A phenylalanine on one strand of a GNAT superfamily N-acetyltransferase from Nocardioides daedukensis touches all three binding loops (CDRs) of the nanobody we start with. Every structure and outcome here is computed, so the verdicts reflect modelled interfaces rather than measured affinities.

Target sequence: MTVGTAGNPAGIPGFPDAVASLAGAGDMEEFARLQWRAFEPALHEPLEVLTQDVLGATTWLVRDSGRLVGSVRCEVHGEFAHLSLVMVEPDLQGRGVGRWLVGHAEEMAPPQVTAYQLFTAAGNVAFYAGLGYVAEGERETLSSVVRMGKDR

Starting nanobody: QVQLQESGGGLVQAGGSLRLSCAASRSDYKIIAMNWYRQPPGMQRELVATIVFYDGAAYADSVKGRFTISRDRARNTVYLQMNSLKPEDTGVYYCNADALEKEDGPFEEYWGQGTQVTVSS

In silico complex, binder last:
């Protein structure tokens, strides 16, 4: 096993075998394959670039019965944390994995973090609003990417 | 602190294509999202396309299937490929970035000066 950190039970309802762990170098080929399934091709990044960005931040993974099924990347900048690469295996979306991942990243953020920020497609605004995020900045056309924030 | 410079605008006949570029300065800033807006003559500025690095791309309904946003990380540049142009695509096109400063703080928004696109019938 090339991963450096053993996972902990995630406690996601409906996923009794799910475990959470920090991303390590040994996860990155599987992570890149998840990116390929979760994002359209225009957004795919090469493995080397993805590895640098994922391992250069705090990135949480969820595995269900050994299969990588979700991620969240948390970049800390002073008192703010930016969440990105919030991904869930397409056939498992809408079942609470993403909610759990976002909440986990928020909880595990270092103590100096007082607020979170992310960007999302307009279709996901209700999901993040249900987690306490509020749309920020200009929202022209209302159908594009929305900047959202949340106080801790 | 981030300076954005658009280029690639011009005059083109309907049905033609243009590629806009938005080059970002100050490589010590981390750009998280890039957007293209346009301002048609006598109208309000409107969002056309967006790319959120590691999260997604999206387009206004009026340009879906005709416009494509992309990036070149080595050149710190984002592109808007505009195909099958129509007279109603005429306007000043602005790029906009959400960037993370090296210092503490939230993401900040930066604007370019704009580039004119004119589509003749």
């Amino acid at each position: 096993m090339t991963v450096g950190t053993a996972g902990n039970p995630a406690g996601i309802p409906g996923f009794p075998d799910a475990v959470a762990s920090l991303a390590g170098a040994g996860d990155m080929e599987e992570f890149a394959r998840l990116q390929w399934r979760a994002f359209e091709p225009a957004l795919h990044e090469p493995l080397e670039v993805l590895t640098q960005d994922v391992l250069g931040a705090t990135t949480w993974l969820v595995r269900d019965s050994g299969r990588l099924v979700g991620s969240v990347r948390c970049e800390v900048h002073g008192e703010f944390a930016h969440l990105s690469l919030v991904m869930v295996e397409p056939d498992l979306q809408g079942r609470g994995v993403g909610r759990w991942l976002v909440g986990h990243a928020e909880e595990m953020a270092p103590p100096q973090v007082t607020a979170y920020q992310l960007f999302t497609a307009a279709g996901n605004v209700a999901f993040y609003a249900g987690l306490g995020y509020v749309a920020e900045g200009e929202r022209e056309t209302l159908s594009s990417v929305v900047r959202m924030g949340k106080d801790r | 602190q981030v300076q954005l410079q658009e280029s690639g605008g011009g005059l083109v006949q309907a049905g033609g294509s243009l590629r806009l570029s938005c080059a970002a300065s100050r490589s010590d800033y981390k750009i998280i999202a890039m957007n293209w807006y346009r301002q048609p003559p006598g109208m309000q500025r409107e969002l056309v396309a967006t790319i959120v690095f590691y999260d997604g791309a999206a387009y206004a309904d009026s340009v879906k299937g005709r416009f494509t946003i992309s990036r070149d990380r080595a050149r710190n540049t984002v592109y808007l490929q505009m195909n099958s142009l129509k007279p109603e695509d005429t306007g000043v096109y602005y790029c906009n970035a959400d960037a993370l400063e090296k210092e503490d703080g939230p993401f900040e928004e930066y604007w370019g000066q704009g580039t004119q696109v004119t589509v003749s019938s």

Numbering runs sequentially along each chain, without an antibody scheme. Replacements are always in the nanobody, and each candidate is built on and compared with the current lead, initially the starting design.

## Candidate 1

What does K30→L do in CDR1?

Prediction: Binding is essentially unchanged. K30 forms a salt bridge with target E75 but sits near the like-charged target R73. Leucine gives up both and rests against target E75 and H77, so loss and relief may cancel. The lysine stays.

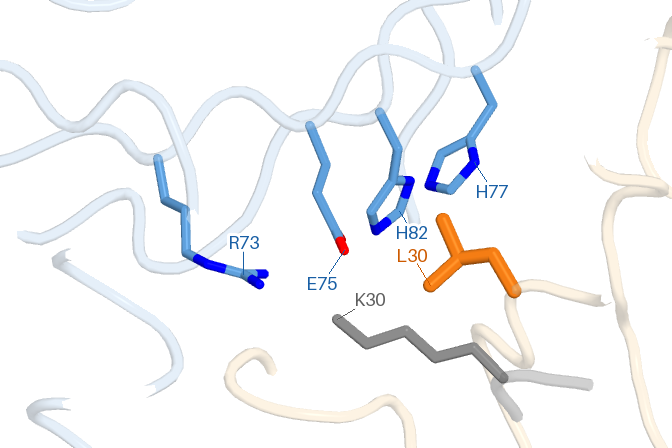
K30→L near target R73, E75 and H77, with the old side chain gray, the new one orange and target residues blue. Here and below, any dashes link polar atoms that lie close in one sampled model; the text follows the consensus of the predictions, so the two can differ.

## Candidate 2

How does I51→W/V52→I fare in CDR2?

Prediction: It leaves binding about level. Tryptophan loses isoleucine's contact with target L43, while I52 keeps target V145 but loses F119. Nanobody F53 now meets target D53, perhaps compensating. Neither replacement is kept.

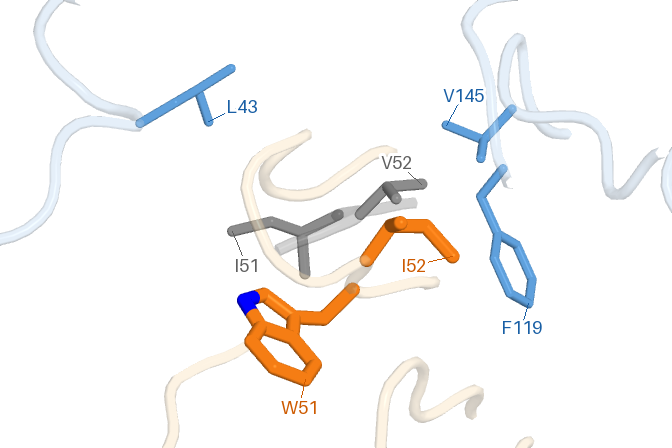
I51→W/V52→I beside target L43, F119 and V145.

## Candidate 3

What happens with Y54→N/G56→Y in the same loop?

Prediction: Binding hardly moves. Y54 lies against target E45, L50, D53 and L85, hydrogen-bonding to D53 and pairing backbones with L85. Asparagine retains only the D53 interactions, but Y56 adds packing against target L43 and T120. The current lead stands.

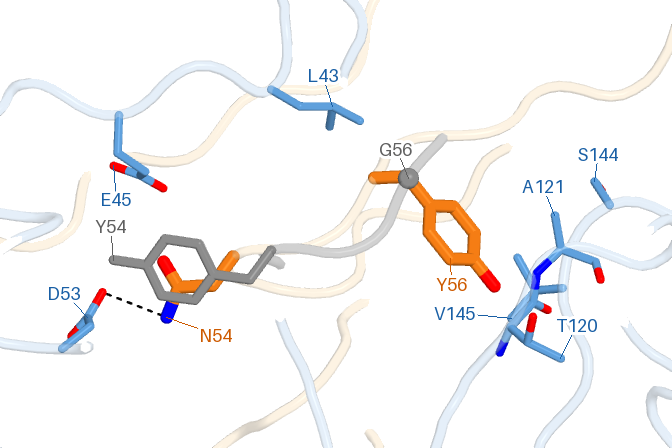
Y54→N/G56→Y with target L43, E45, D53 and T120.

## Candidate 4

What comes of A58→I, further along CDR2?

Prediction: This replacement is predicted to improve binding. Alanine only grazes target S144 and V145, whereas the longer, nonpolar isoleucine reaches target A121. The pose shifts: nanobody T50 gains a hydrogen bond to target S144, A33 moves from target F119 to V145, and D98 loses its salt bridge with target R147. The benefit may come from this reseating as well as the new packing. This becomes the current lead.

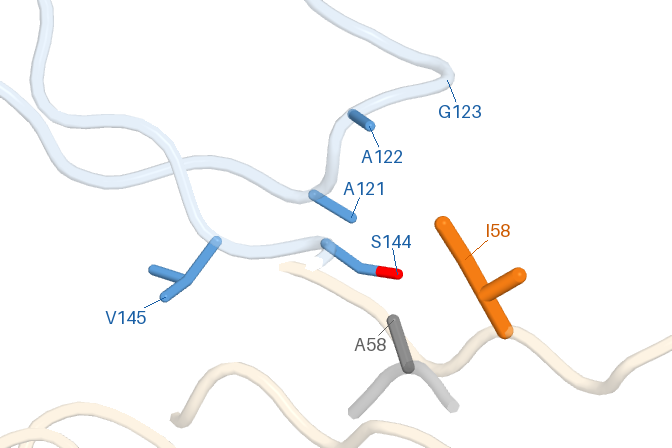
A58→I among target A121, A122, S144 and V145.

## Candidate 5

How does the interface respond to Y54→E?

Prediction: There is no clear change. Glutamate abandons the tyrosine's partners, hydrogen-bonding to target H82 and touching S84 instead. Nanobody E103 also gains a hydrogen bond to H82. New polar contacts may offset the lost ring, but the current lead keeps Y54.

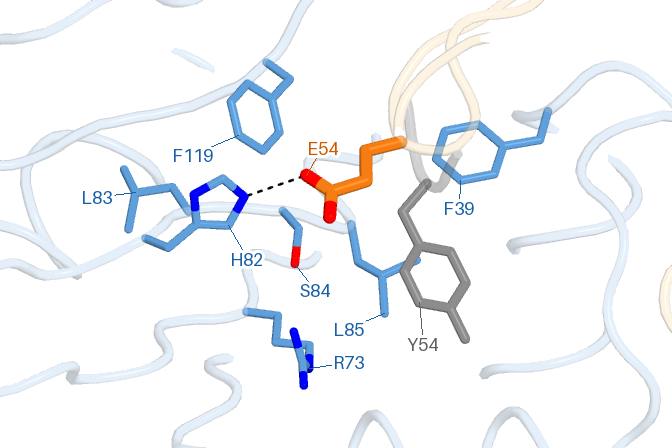
Y54→E near target H82, S84 and L85.

## Candidate 6

What about A57→V in CDR2?

Prediction: Valine is predicted to improve binding. Alanine scarcely reaches target E40 and L43, while valine's extra methyl groups settle against L43. That hydrophobic match plausibly outweighs some lost packing between nanobody T50 and target S144. V57 joins I58 in the current lead.

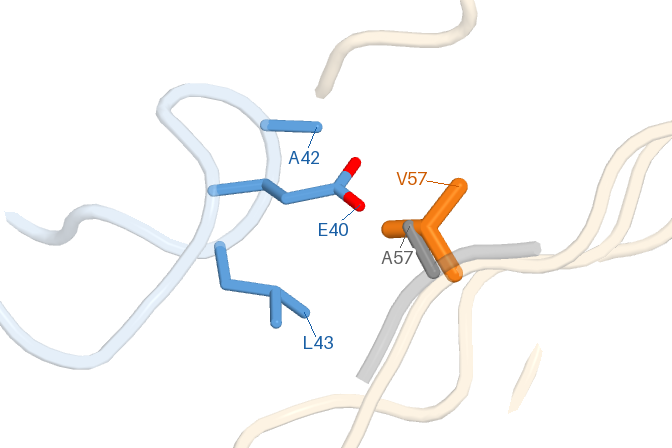
A57→V beside target E40, A42 and L43.

## Candidate 7

What follows from D55→E, in the middle of CDR2?

Prediction: The replacement is predicted to impair binding. D55 hydrogen-bonds to target T120, N124 and the backbone of A121. Glutamate, one carbon longer, makes none of these bonds and leans on target F119. The pose shifts, and nanobody V52 leaves target T120 and A121. Matching the charge seems insufficient, and D55 stays.

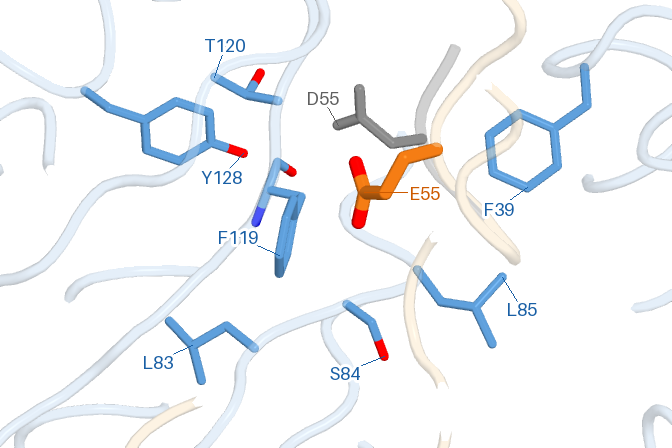
D55→E near target F119, T120 and Y128.

## Candidate 8

Where does G56→L/V57→I take the CDR2 loop?

Prediction: Together they are predicted to impair binding. L56 reaches target T120, and I57 adds target A42 to its L43 contact. But the pose shifts, costing the hydrogen bond from nanobody T50 to target S144 and the packing of A33 on target V145. The added bulk may displace the loop, though neither replacement can be singled out. Both are dropped.

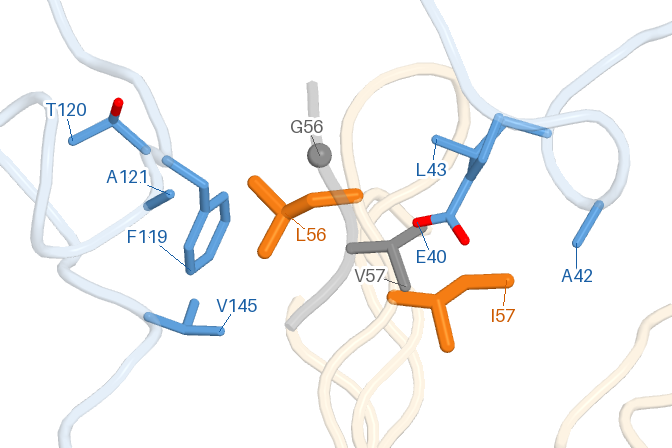
G56→L/V57→I with target A42, L43 and T120.

## Candidate 9

What is the effect of D98→N/D104→T in CDR3?

Prediction: The pair is predicted to improve binding. N98 still touches target V145 but gives up aspartate's salt bridge with target R139. T104 sits against target F80, as D104 did. The contacts don't explain the gain, although removing charges beside nonpolar residues may lower the cost of shedding water. Both enter the current lead, their separate contributions unknown.

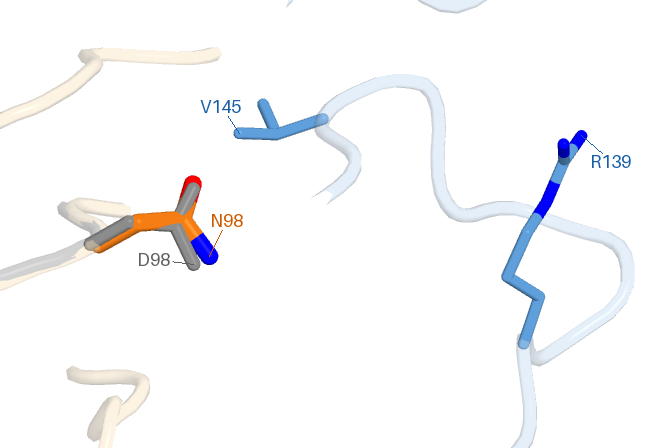
D98→N, one of the two replacements, near target R139 and V145.

## Candidate 10

How does F107→Y play out in CDR3?

Prediction: The added hydroxyl is predicted to impair binding. Phenylalanine nestles against target F119, V145 and R147, but tyrosine keeps only F119. The spot may lack room for a polar tip. F107 remains.

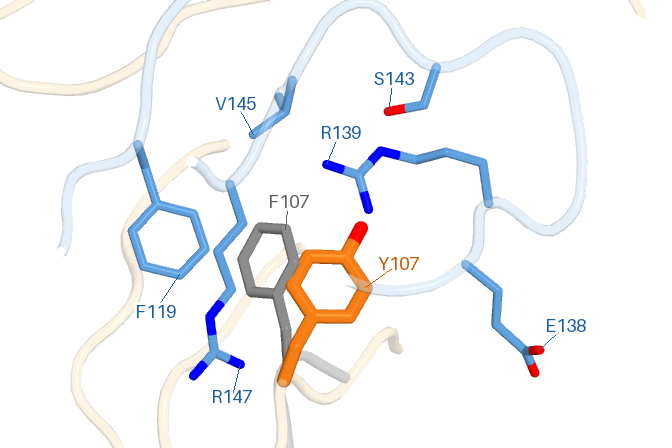
F107→Y among target F119, V145 and R147.

## Candidate 11

What if the two loops change together, as D55→E/F107→Y?

Prediction: The combination is predicted to impair binding severely. Y107 again touches only target F119. E55 keeps the hydrogen bonds to target T120 and N124 this time, but misses the A121 backbone. Nanobody Y54 also loses its backbone bond with target L85, and E103 its hydrogen bond to target H77. The costs appear to accumulate, and neither replacement is kept.

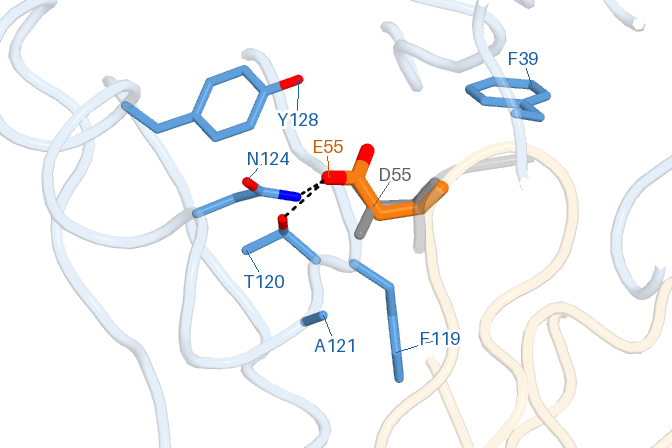
D55→E, one of the two replacements, near target T120, A121 and N124.

## Candidate 12

How does D55→E behave alone, now that the current lead carries N98 and T104?

Prediction: Here too, it is predicted to impair binding. Glutamate lies against target F119 and T120 without aspartate's hydrogen bonds. The bonds from nanobody Y54 to target L85 and E103 to target H77 also disappear, suggesting that the extra length disturbs the wider fit. Aspartate stays.

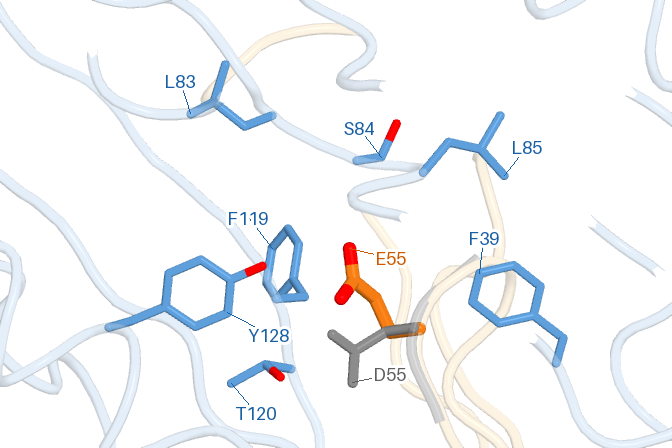
D55→E beside target F119, T120 and L85.

## Candidate 13

What does V52→L bring to CDR2?

Prediction: Leucine is predicted to impair binding sharply. Valine fits among target F119, T120, A121 and V145, but the variant has no reliable pose from which to read contacts. Isoleucine was tolerated in an earlier pair, before the pose shifted, so leucine's different branching may matter as much as its size. V52 is retained.

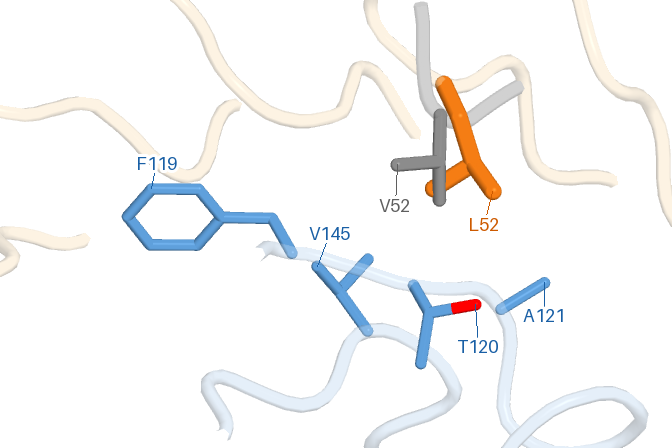
V52→L laid onto the current lead's pose, among target F119, T120, A121 and V145.

## Candidate 14

What difference does E103→A make in CDR3?

Prediction: Binding stays much the same. Alanine loses glutamate's hydrogen bond to target H77, yet still touches it and keeps the backbone bond to target H82. The carboxylate apparently adds little. The current lead is unchanged.

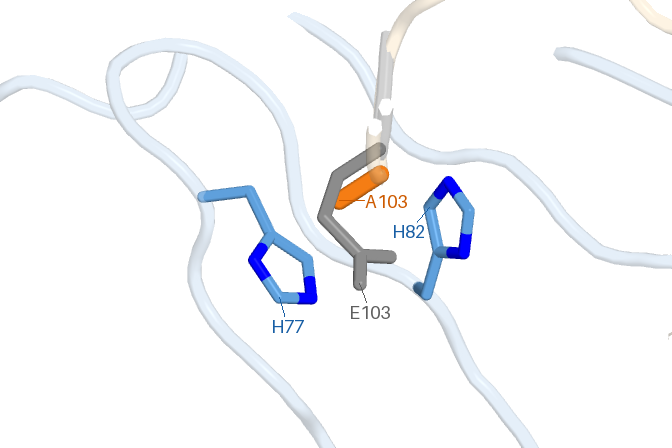
E103→A next to target H77 and H82.

## Candidate 15

And what of D55→L in CDR2?

Prediction: This one is predicted to impair binding greatly. Leucine resembles aspartate in shape and still touches target T120, but its side chain cannot hydrogen-bond. Nanobody V52 also loses target T120 and A121, and Y54 its backbone bond with target L85. Aspartate, which stays, seems to position its neighbors too.

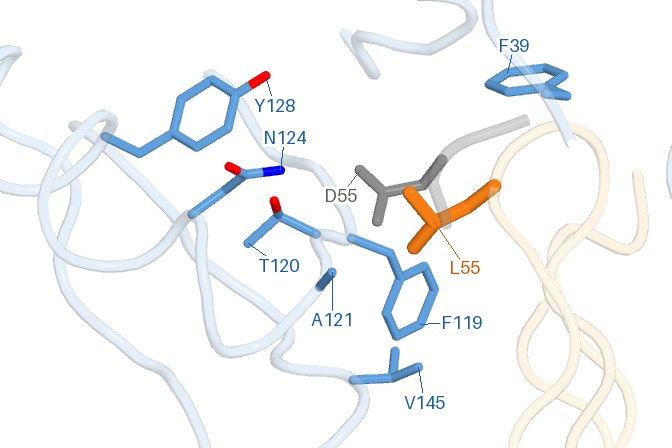
D55→L near target T120, A121 and N124.

## Candidate 16

What results from V52→L/L100→I, spanning CDR2 and CDR3?

Prediction: The pair is predicted to impair binding by a wide margin. V52 and L100 both contact target F119 in the current lead, but the variant cannot be placed with confidence. V52→L does this alone, so we learn little about I100. Neither is adopted.

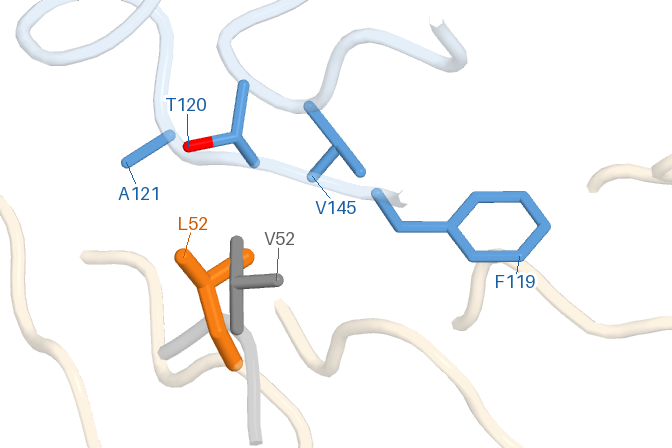
V52→L laid onto the current lead's pose, with target F119, T120, A121 and V145.

## The resulting design

The best design is candidate 9, carrying A57→V/A58→I/D98→N/D104→T. Its interface is confidently modelled, and it is predicted to bind far better than the starting nanobody.

Final nanobody: QVQLQESGGGLVQAGGSLRLSCAASRSDYKIIAMNWYRQPPGMQRELVATIVFYDGVIYADSVKGRFTISRDRARNTVYLQMNSLKPEDTGVYYCNANALEKETGPFEEYWGQGTQVTVSS

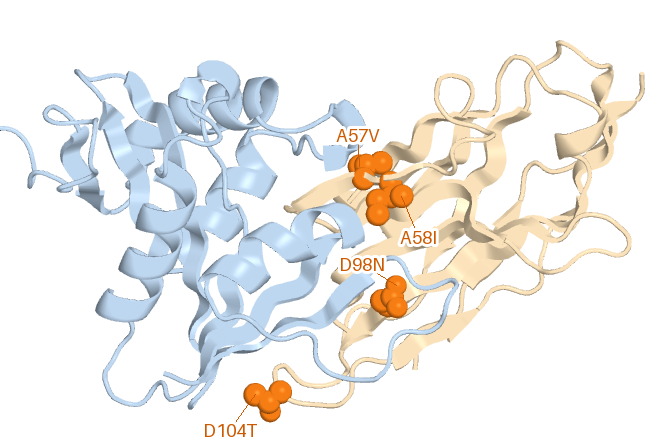
The final complex, with the target pale blue, the nanobody pale orange and side chains that differ from the start as orange spheres.

## What this target wants

The predictions favor closely fitted nonpolar side chains around target F119 and V145: valine at nanobody position 52 and phenylalanine at 107. Beside them, they favor aspartate at 55, short and polar enough to bond with target T120, N124 and the A121 backbone. Valine at 57 covers target L43, and isoleucine at 58 covers target A121 and A122. In CDR3, neutral N98 and T104 are favored as a pair.

Nanobody positions 30, 54 and 103 look more forgiving, despite Y54's many contacts. The predictions argue against leucine at 52, glutamate or leucine at 55, tyrosine at 107, and combining leucine at 56 with isoleucine at 57.